# Tuning a nanobody against C-factor

Methionine is the signature residue of one patch of C-factor, a protein from Pseudomonadota, recurring in a loop among prolines. Here we mutate a nanobody against this target.

Target sequence: MIRNLFGAALAFATLAASSTASGLEAGKPTVLVTGASRGIGLEYVRQIAARGWNVIATARKPAEASELQQLARTHPGVVVEPLDVLDFAAIDALANRYRDQPIDILLLNAAVTPSYPSAFKPLAGVDFDIARQSLLVNAIGPLKMCQAFMGQVAASTKKQIVVLSSKGGSFAESPKMPMMYEYRGSKAALDMYMYTLAFETPKKGVTLVLLSPGQVNTVTDPKLRAIKRPGVIEAPESVTKMLGIIDSLTPADNGKFLSYEDRSEIPW

Starting nanobody: EVQLVESGGGQVETGGSLRLSCQASGSVFDKFNYAWFRQRPGKEREFVATILADGDDTTYGSSVKGRFTISRDNAKSTVYLQMNSLKPEDTAVYYCYAFTYFFNSWGQGTQVTVSS

Predicted starting complex, target first:
């Protein structure tokens, strides 16, 4: 709970307390998860909290993130923070609030996904407001997060940055079709930013990887959701596999773009 | 589950025509976009044509534009590829592809052989 009370309040806090109030527990790994209100992000919080680790879980609108708030009520090491990755001043303020908190894994999950009307249209149908938003949220925001939190990651034990990208951002693996300009461009930009950052991370002892979570079934329409397809998985399976990969990371993995399924490298 | 069954392939002479059909099973035909891909001997799968659920917008690969036409019939849950002015280079296995952002499904393919 209180980061700076260690040693100073020992006689009072340690006699009566386990860490029963909301807040991070001393001596536990700490993971920061962006975009934690639903989908893959929420499942990360669920599984990491089940390990007894600390989670700093961000959401744009915490009051509307009812499942996330329920996890925080039942897991004292889960702390919910408001954050919009477009708000750079808020990112800096959050990093400053946690300036003395090591962050073992910076897990960058927040994204705009192609559920909008223009997603599958050719050039003539591109929505340039969504294209701009996608670049800001999916690429620039994650880079800003890395800048703001690098100190906390480098000061931790695990020293990891994990970035959720997509095969849609891979020149080699992206569908060879004239569609998804907004999304594919934004994930390719993210890939290039993280490729570039990976030249700096070894000097700090930090391991940076990108993961593709696979094709995760986050559809809400019951008819579409009921359709089973090879290669489409549910969030618990994807997150379980990705956490397994994250657990196996070494510094030799720095700068790799990995598949959730088997840790295989995705070509750029 | 969406199952896709292609038909209408076969052998045809250069300059001829074929019409491929892709029968989609399941109750969600109208929610999916559809495409045709082909795999020519020794090549990777390549895009041929797509038709979107929203507005029925169509797009074609440069090698088939003007010769091939994709269409759909919602009442029959069927996607078509009308292939005219066929060339030996059009010899391939043709695949129907159904997709949204979160789902995709491939058919089993149908062989088209264009003889000289």
């Amino acid at each position: 709970m209180i980061r700076n009370l260690f040693g100073a309040a020992l006689a009072f806090a340690t006699l009566a307390a386990s860490s029963t109030a909301s807040g991070l527990e001393a001596g536990k790994p700490t993971v920061l998860v962006t975009g934690a209100s639903r989908g893959i992000g929420l499942e990360y919080v669920r599984q990491i909290a089940a390990r007894g680790w600390n989670v700093i879980a961000t959401a744009r609108k915490p009051a509307e993130a009812s499942e996330l708030q329920q996890l925080a009520r039942t897991h004292p090491g889960v702390v919910v923070e408001p954050l919009d990755v477009l708000d750079f001043a808020a990112i800096d303020a959050l990093a400053n609030r946690y300036r003395d908190q090591p962050i073992d894994i910076l897990l960058l999950n927040a994204a705009v996904t192609p559920s909008y009307p223009s997603a599958f249209k050719p050039l003539a149908g591109v929505d340039f407001d969504i294209a701009r938003q996608s670049l800001l949220v999916n690429a620039i925001g994650p880079l800003k997060m890395c800048q703001a939190f690098m100190g906390q990651v480098a000061a931790s034990t695990k020293k990891q940055i994990v970035v959720l990208s997509s095969k849609g951002g891979s020149f080699a693996e992206s569908p060879k079709m004239p569609m998804m300009y907004e999304y594919r461009g934004s994930k390719a930009a993210l890939d290039m930013y993280m490729y570039t950052l990976a030249f700096e991370t070894p000097k700090k002892g930090v391991t940076l990887v990108l993961l593709s979570p696979g094709q995760v079934n986050t559809v809400t329409d019951p008819k579409l959701r009921a359709i089973k397809r090879p290669g489409v998985i549910e969030a618990p399976e994807s997150v379980t596999k990705m956490l397994g990969i994250i657990d196996s990371l070494t510094p030799a993995d720095n700068g790799k773009f990995l598949s959730y399924e088997d840790r295989s490298e995705i070509p750029w | 589950e969406v199952q896709l069954v292609e038909s209408g392939g076969g052998q045809v002479e250069t300059g001829g025509s074929l019409r491929l059909s892709c029968q989609a099973s399941g109750s969600v035909f109208d929610k999916f976009n559809y495409a045709w891909f082909r795999q020519r001997p020794g090549k990777e799968r390549e895009f041929v044509a797509t038709i979107l659920a929203d507005g029925d917008d169509t797009t074609y690969g440069s090698s088939v534009k003007g010769r091939f036409t994709i269409s759909r019939d919602n009442a029959k849950s069927t996607v078509y590829l009308q292939m005219n002015s066929l060339k030996p280079e059009d010899t391939a296995v043709y695949y129907c592809y159904a997709f949204t952002y979160f789902f995709n499904s491939w058919g089993q393919g149908t062989q088209v052989t264009v003889s000289s």

Every structure and binding outcome here is computed, not measured. Each step mutates the parent, meaning the best binder so far. Numbering runs sequentially along each chain, with no antibody scheme, and CDR1, CDR2 and CDR3 are the nanobody's binding loops.

## 1. Position 32

Would you keep or drop phenylalanine 32 to tyrosine, in CDR1? Drop it; predicted binding suffers. Neither version settles into a reliable pose, so contacts cannot explain why the added hydroxyl fares worse.

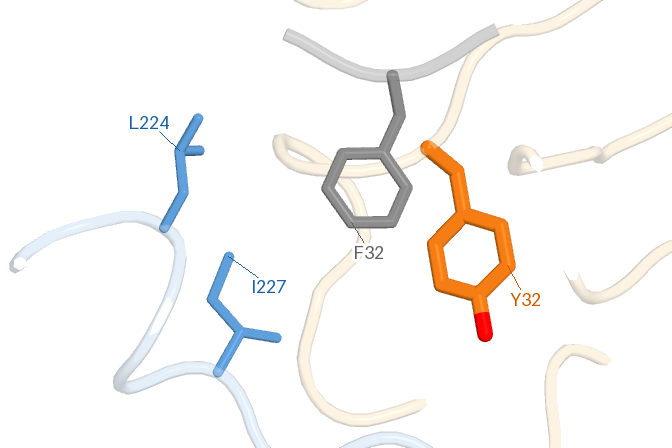
Phenylalanine 32 to tyrosine near target Leu224 and Ile227, with the old side chain gray, the new one orange and target residues blue. In every panel, a dashed line is a polar contact in that particular model; the description keeps to bonds found in a majority of the models.

## 2. Position 50

If you introduce threonine 50 to tyrosine, in CDR2, does binding go down? No, it is predicted to go up, and a credible pose emerges. Tyr50 rests against target Met177 and Pro178 and hydrogen-bonds to the backbone of Phe120 and Pro178. A long ring with a polar tip plausibly spans what threonine cannot. This variant becomes the parent.

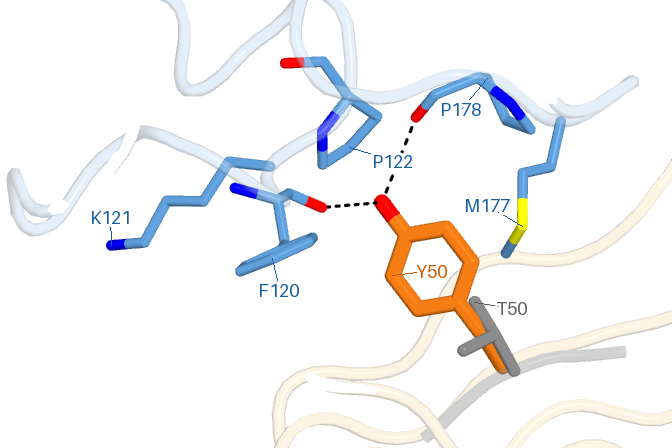
Threonine 50 to tyrosine, with target Phe120, Met177 and Pro178.

## 3. Positions 31 and 105

Do lysine 31 to asparagine and serine 105 to phenylalanine disrupt association? Yes, in the model they do, and the pose becomes uncertain. In the parent, Lys31 of CDR1 forms a salt bridge with target Asp221 and leans on Leu224, while Ser105 of CDR3 only grazes target Arg229. Either lost contacts or added bulk could be responsible.

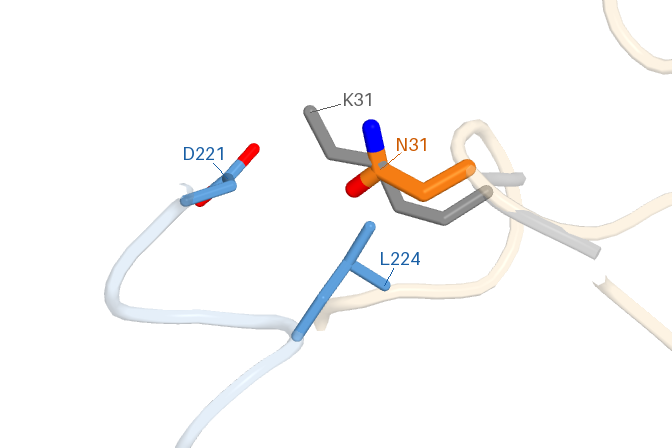
Lysine 31 to asparagine, with target Asp221 and Leu224.

## 4. Positions 53 and 101

Alanine 53 to lysine with tyrosine 101 to phenylalanine: good idea or bad? Good idea; predicted affinity rises, and both carry forward. Position 53 makes no lasting contact either way. In CDR3, Tyr101 lies against target Thr113, Pro114, Phe120 and Met180, whereas Phe101 meets Pro114 and Tyr183. These largely nonpolar surroundings may favor a ring without a hydroxyl, though neither mutation is tested alone.

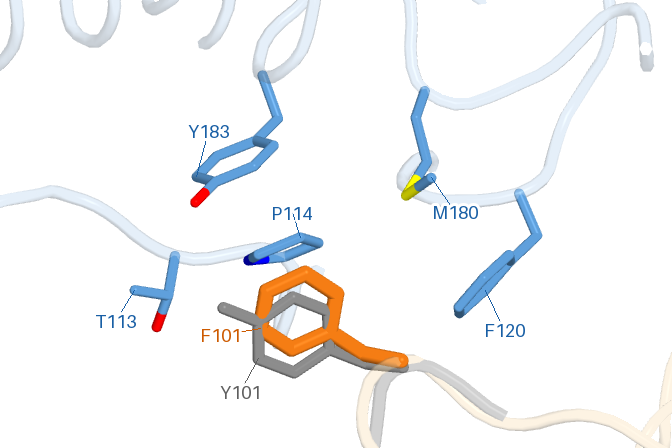
Tyrosine 101 to phenylalanine, with target Pro114, Phe120, Met180 and Tyr183.

## 5. Positions 28 and 103

With valine 28 to serine and phenylalanine 103 to isoleucine, is affinity lost or gained? The prediction is a heavy loss, with no dependable pose. The parent's Val28 touches target Lys223 and Ile227, and its Phe103 covers Ile227, Arg229 and Val232. Shrinking both probably leaves too little surface against this target loop.

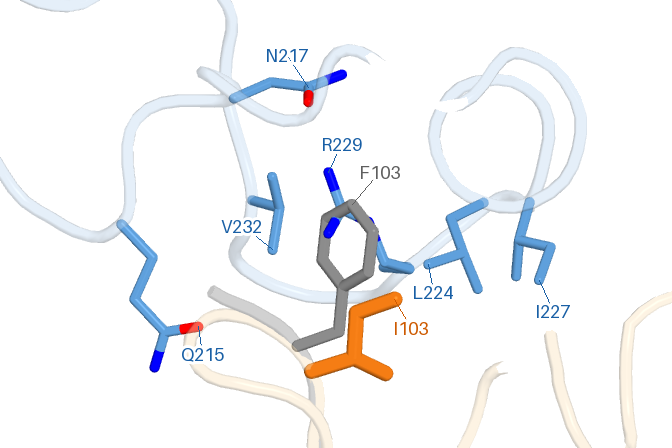
Phenylalanine 103 to isoleucine, with target Ile227, Arg229 and Val232.

## 6. Positions 31 and 54

What would you anticipate from lysine 31 to leucine with aspartate 54 to methionine? A decline in predicted binding. Leu31 keeps target Leu224 but gives up the Asp221 salt bridge. Met54 reaches target Tyr116, which aspartate does not steadily touch. Binder Lys53 also gains Tyr116, and Phe101 gains target Met180. Extra contacts do not guarantee a better design.

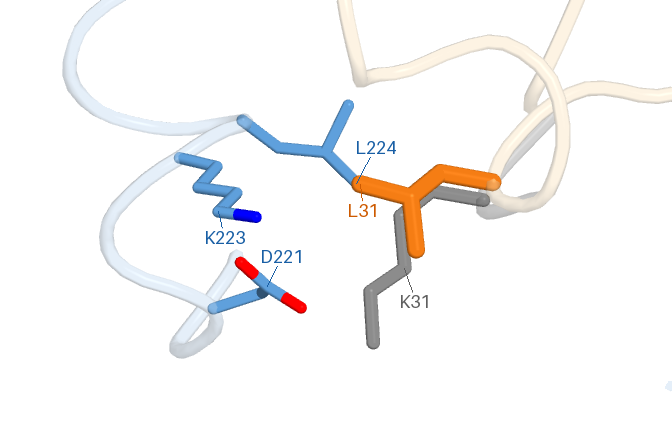
Lysine 31 to leucine, with target Asp221, Lys223 and Leu224.

## 7. Positions 97 and 101

Are tyrosine 97 to phenylalanine and phenylalanine 101 to tryptophan worth keeping? No; modelled binding suffers badly, and no reliable pose remains. In the parent, Tyr97 merely brushes target Met177, while Phe101 fits against Pro114 and Tyr183. Tryptophan may be too large there, but the missing hydroxyl at 97 could also matter.

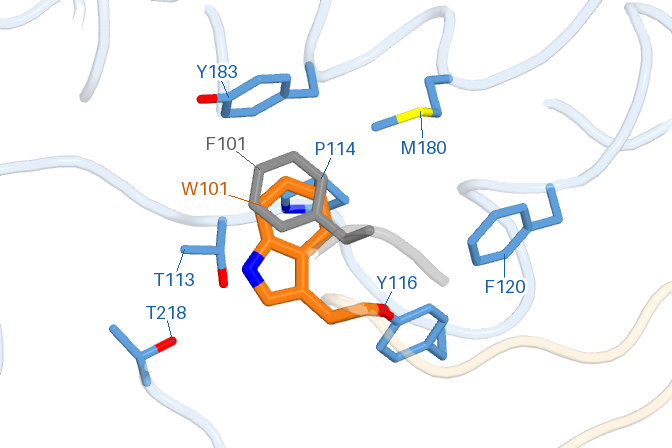
Phenylalanine 101 to tryptophan, with target Pro114, Met180 and Tyr183.

## 8. Positions 31, 57 and 103

If you combine lysine 31 to leucine, aspartate 57 to asparagine and phenylalanine 103 to tryptophan, does binding drop? No, it is expected to rise, and all three join the parent.

Trp103 keeps the contacts with target Arg229 and Val232, trades Ile227 for Pro230, and hydrogen-bonds to Pro230's backbone, which phenylalanine's ring cannot do. Its own backbone bonds to target Gln215. Leu31 sits against target Leu224 and Ile227, so the salt bridge appears dispensable. Position 57 still just skims target Lys121, while binder residues 52 to 54 gain contact with target Tyr116. The credit cannot be divided.

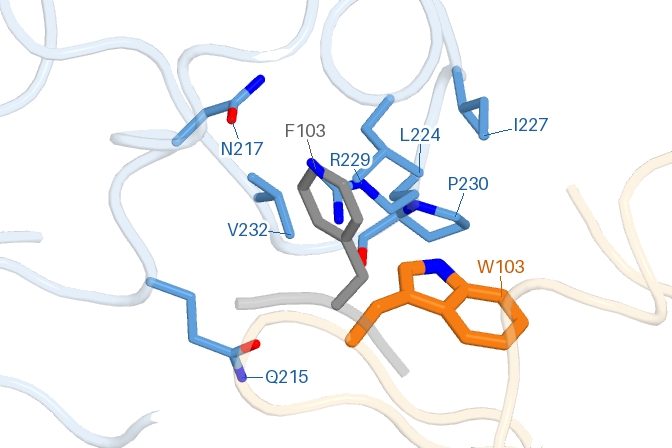
Phenylalanine 103 to tryptophan, with target Gln215, Arg229, Pro230 and Val232.

## 9. Positions 28 and 53

Do valine 28 to glutamine and lysine 53 to arginine disrupt association? No, they are predicted to promote it, and both are kept. Gln28 preserves valine's contact with target Ile227. Arg53 lies along target Tyr116, as lysine does, and adds a hydrogen bond through its backbone. Arginine's flat end may suit that ring. Meanwhile, binder Asp54 loses a hydrogen bond to Tyr116, and Tyr50 slips off target Met177.

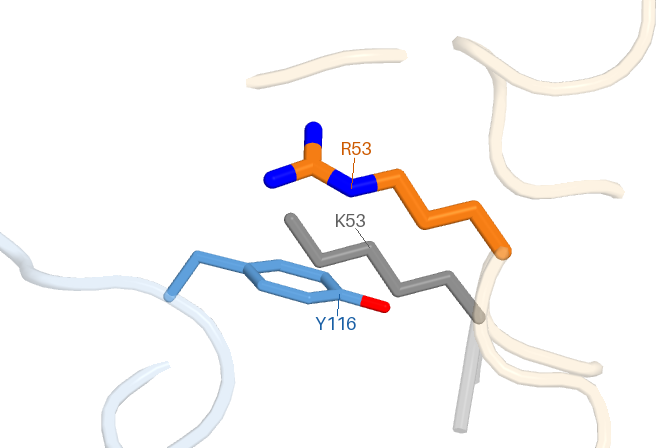
Lysine 53 to arginine, with target Tyr116.

## 10. Positions 50 and 54

Is tyrosine 50 to isoleucine with aspartate 54 to glutamate a good idea? A bad one; computed binding drops sharply. Ile50 touches only target Met177, giving up the bonds to the Phe120 and Pro178 backbone. Glu54 both contacts and hydrogen-bonds to target Tyr116, but binder Leu52 loses that residue, Arg53 loses its bond to it, and Phe102 loses its bond to target Gln215. Scattered gains elsewhere apparently cannot compensate.

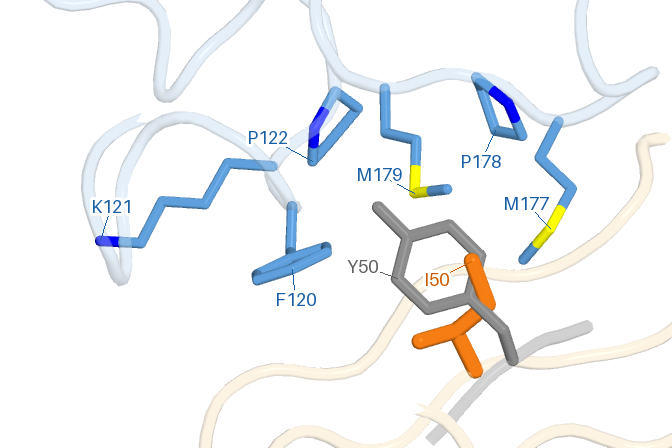
Tyrosine 50 to isoleucine, with target Phe120, Met177, Pro178 and Met179.

## 11. Positions 54 and 103

Does affinity fall or rise with aspartate 54 to methionine and tryptophan 103 to isoleucine? It falls steeply in the prediction. Met54 keeps the backbone bond to target Tyr116 and adds packing there. Ile103 still touches target Pro230 and Gly231, but tryptophan's hydrogen bonds to Gln215 and Pro230 vanish. That makes position 103 the likelier cause.

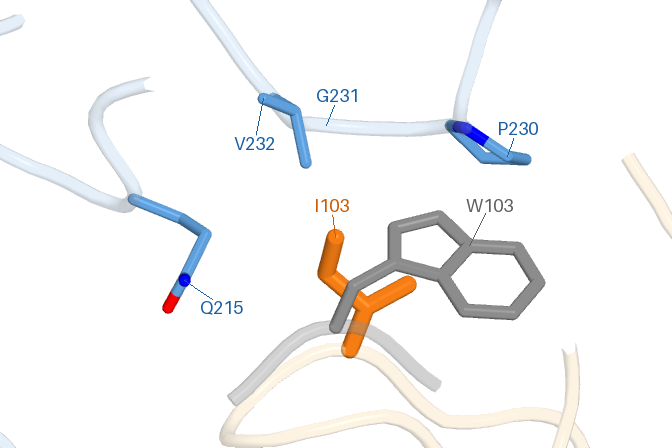
Tryptophan 103 to isoleucine, with target Gln215, Pro230 and Gly231.

## 12. Positions 50 and 99

What would you expect from tyrosine 50 to isoleucine with phenylalanine 99 to aspartate? A large predicted decline, with no trustworthy pose. The parent's Phe99, in CDR3, nestles against target Phe120, Met177 and Met179. Aspartate would bring a charge to that greasy surface just as Tyr50's hydrogen bonds disappear, and both changes probably cost something.

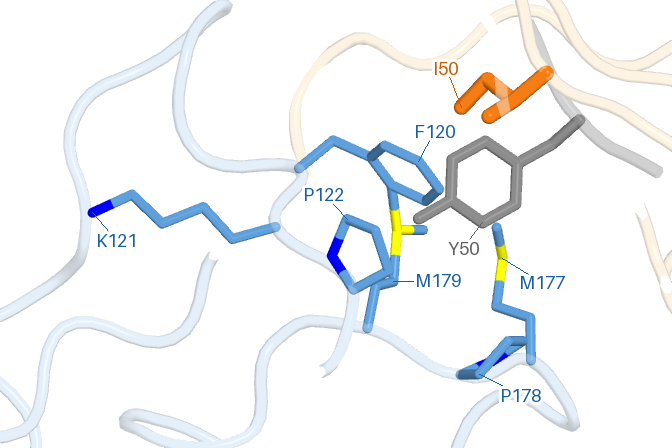
Tyrosine 50 to isoleucine, with target Phe120, Pro178 and Met179.

## 13. Positions 32 and 102

Would you keep phenylalanine 32 to leucine with phenylalanine 102 to leucine? Keep them; predicted binding improves, giving a new parent. Leu32 retains the contact with target Pro230. Leu102 keeps its backbone bond to target Gln215 but sheds the ring's contacts with Gly168, Pro175 and Tyr183. Binder Gln28 gains target Pro230, Tyr50 regains Met177, and Asp54 loses its backbone bond to Tyr116. Smaller side chains may let the loops settle, though the contacts do not clearly explain the gain.

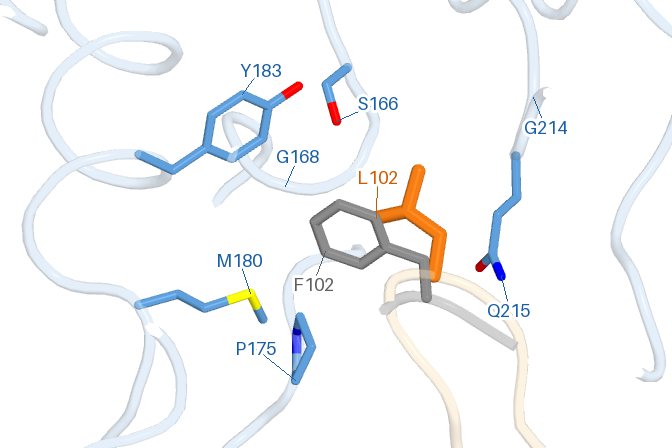
Phenylalanine 102 to leucine, with target Gly168, Pro175, Tyr183 and Gln215.

## 14. Positions 50 and 103

If you introduce tyrosine 50 to threonine and tryptophan 103 to valine, does binding go down? Yes, modelled binding plunges and the pose shifts. Thr50 makes no stable contact, and Val103 meets target Arg229 instead of Gln215, Pro230 and Gly231. Binder Gln28 and Leu32 leave target Pro230, and Phe47 leaves Met177. New hydrogen bonds form to target Tyr116 and Lys121, but they seem a poor substitute for the aromatic anchors.

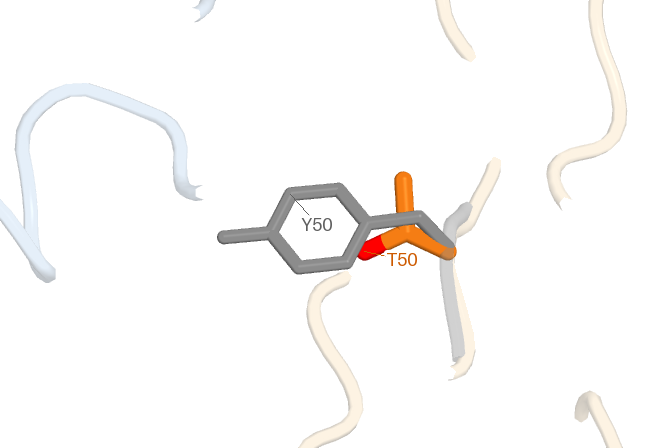
Tyrosine 50 to threonine, with the old binder laid onto the new pose and no target residue close enough to draw.

## 15. Position 103

Does tryptophan 103 to isoleucine, by itself, disrupt association? Yes, severely, according to the prediction. Ile103 holds no steady contact, losing target Pro230, Gly231 and the backbone bond to Gln215. Hydrogen bonding to target Tyr116 passes from binder Arg53 to Asp54. This isolated mutation shows that position 103 matters, probably because a broad ring holds CDR3 against the target.

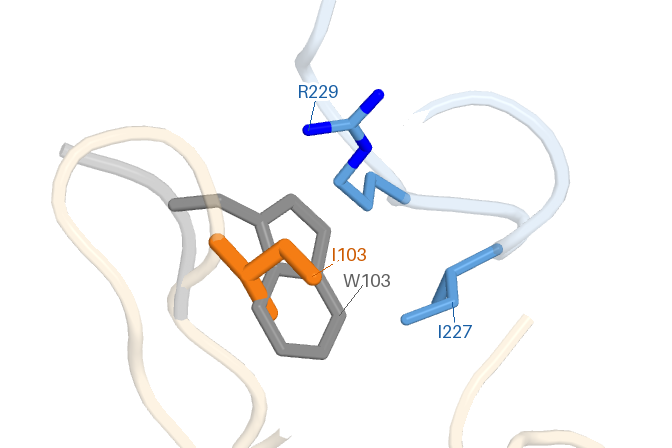
Tryptophan 103 to isoleucine, with the old binder laid onto the new pose and target Ile227 and Arg229 drawn.

## What the target wants

The best design comes from step 13. It is predicted to bind far better than the start, with a confidently modelled interface.

Final sequence: EVQLVESGGGQVETGGSLRLSCQASGSQFDLLNYAWFRQRPGKEREFVAYILRDGDNTTYGSSVKGRFTISRDNAKSTVYLQMNSLKPEDTAVYYCYAFTFLWNSWGQGTQVTVSS

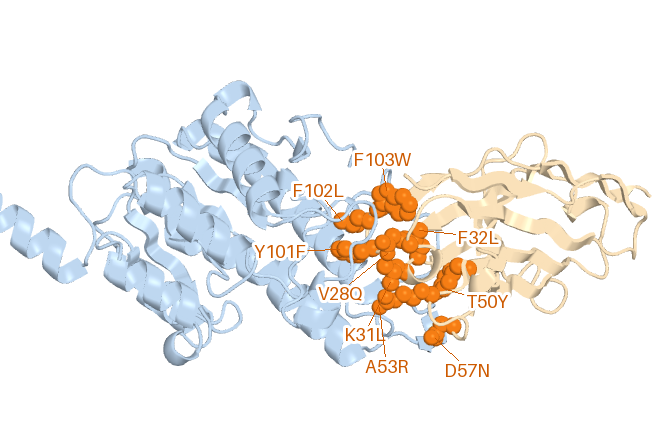
The final complex, with the target pale blue, the binder pale orange and side chains that differ from the start as orange spheres.

The predictions favor two aromatic anchors, each supported by a single mutation. Tyr50 lies on the target's methionine-rich loop and bonds to the backbone of Phe120 and Pro178. Trp103 covers target Pro230 and Gly231.

The remaining preferences are inferred from combined mutations and modelled contacts. Phenylalanines at 99 and 101 suit the nonpolar surface around target Phe120, Met179, Pro114 and Tyr183, while framework Phe37 and Phe47 flank Met177. Binder residues 100 to 103 hydrogen-bond to target Gln215, mostly through their backbone, and leucine suffices at 102. Leu52 and Arg53 hold target Tyr116, and Gln28, Leu31 and Leu32 line the stretch from Ile227 to Pro230.

The predictions argue most strongly against small or aliphatic side chains at 50 and 103. Aspartate at 99, tryptophan at 101 and methionine at 54 also warrant caution, although each appears only alongside another mutation.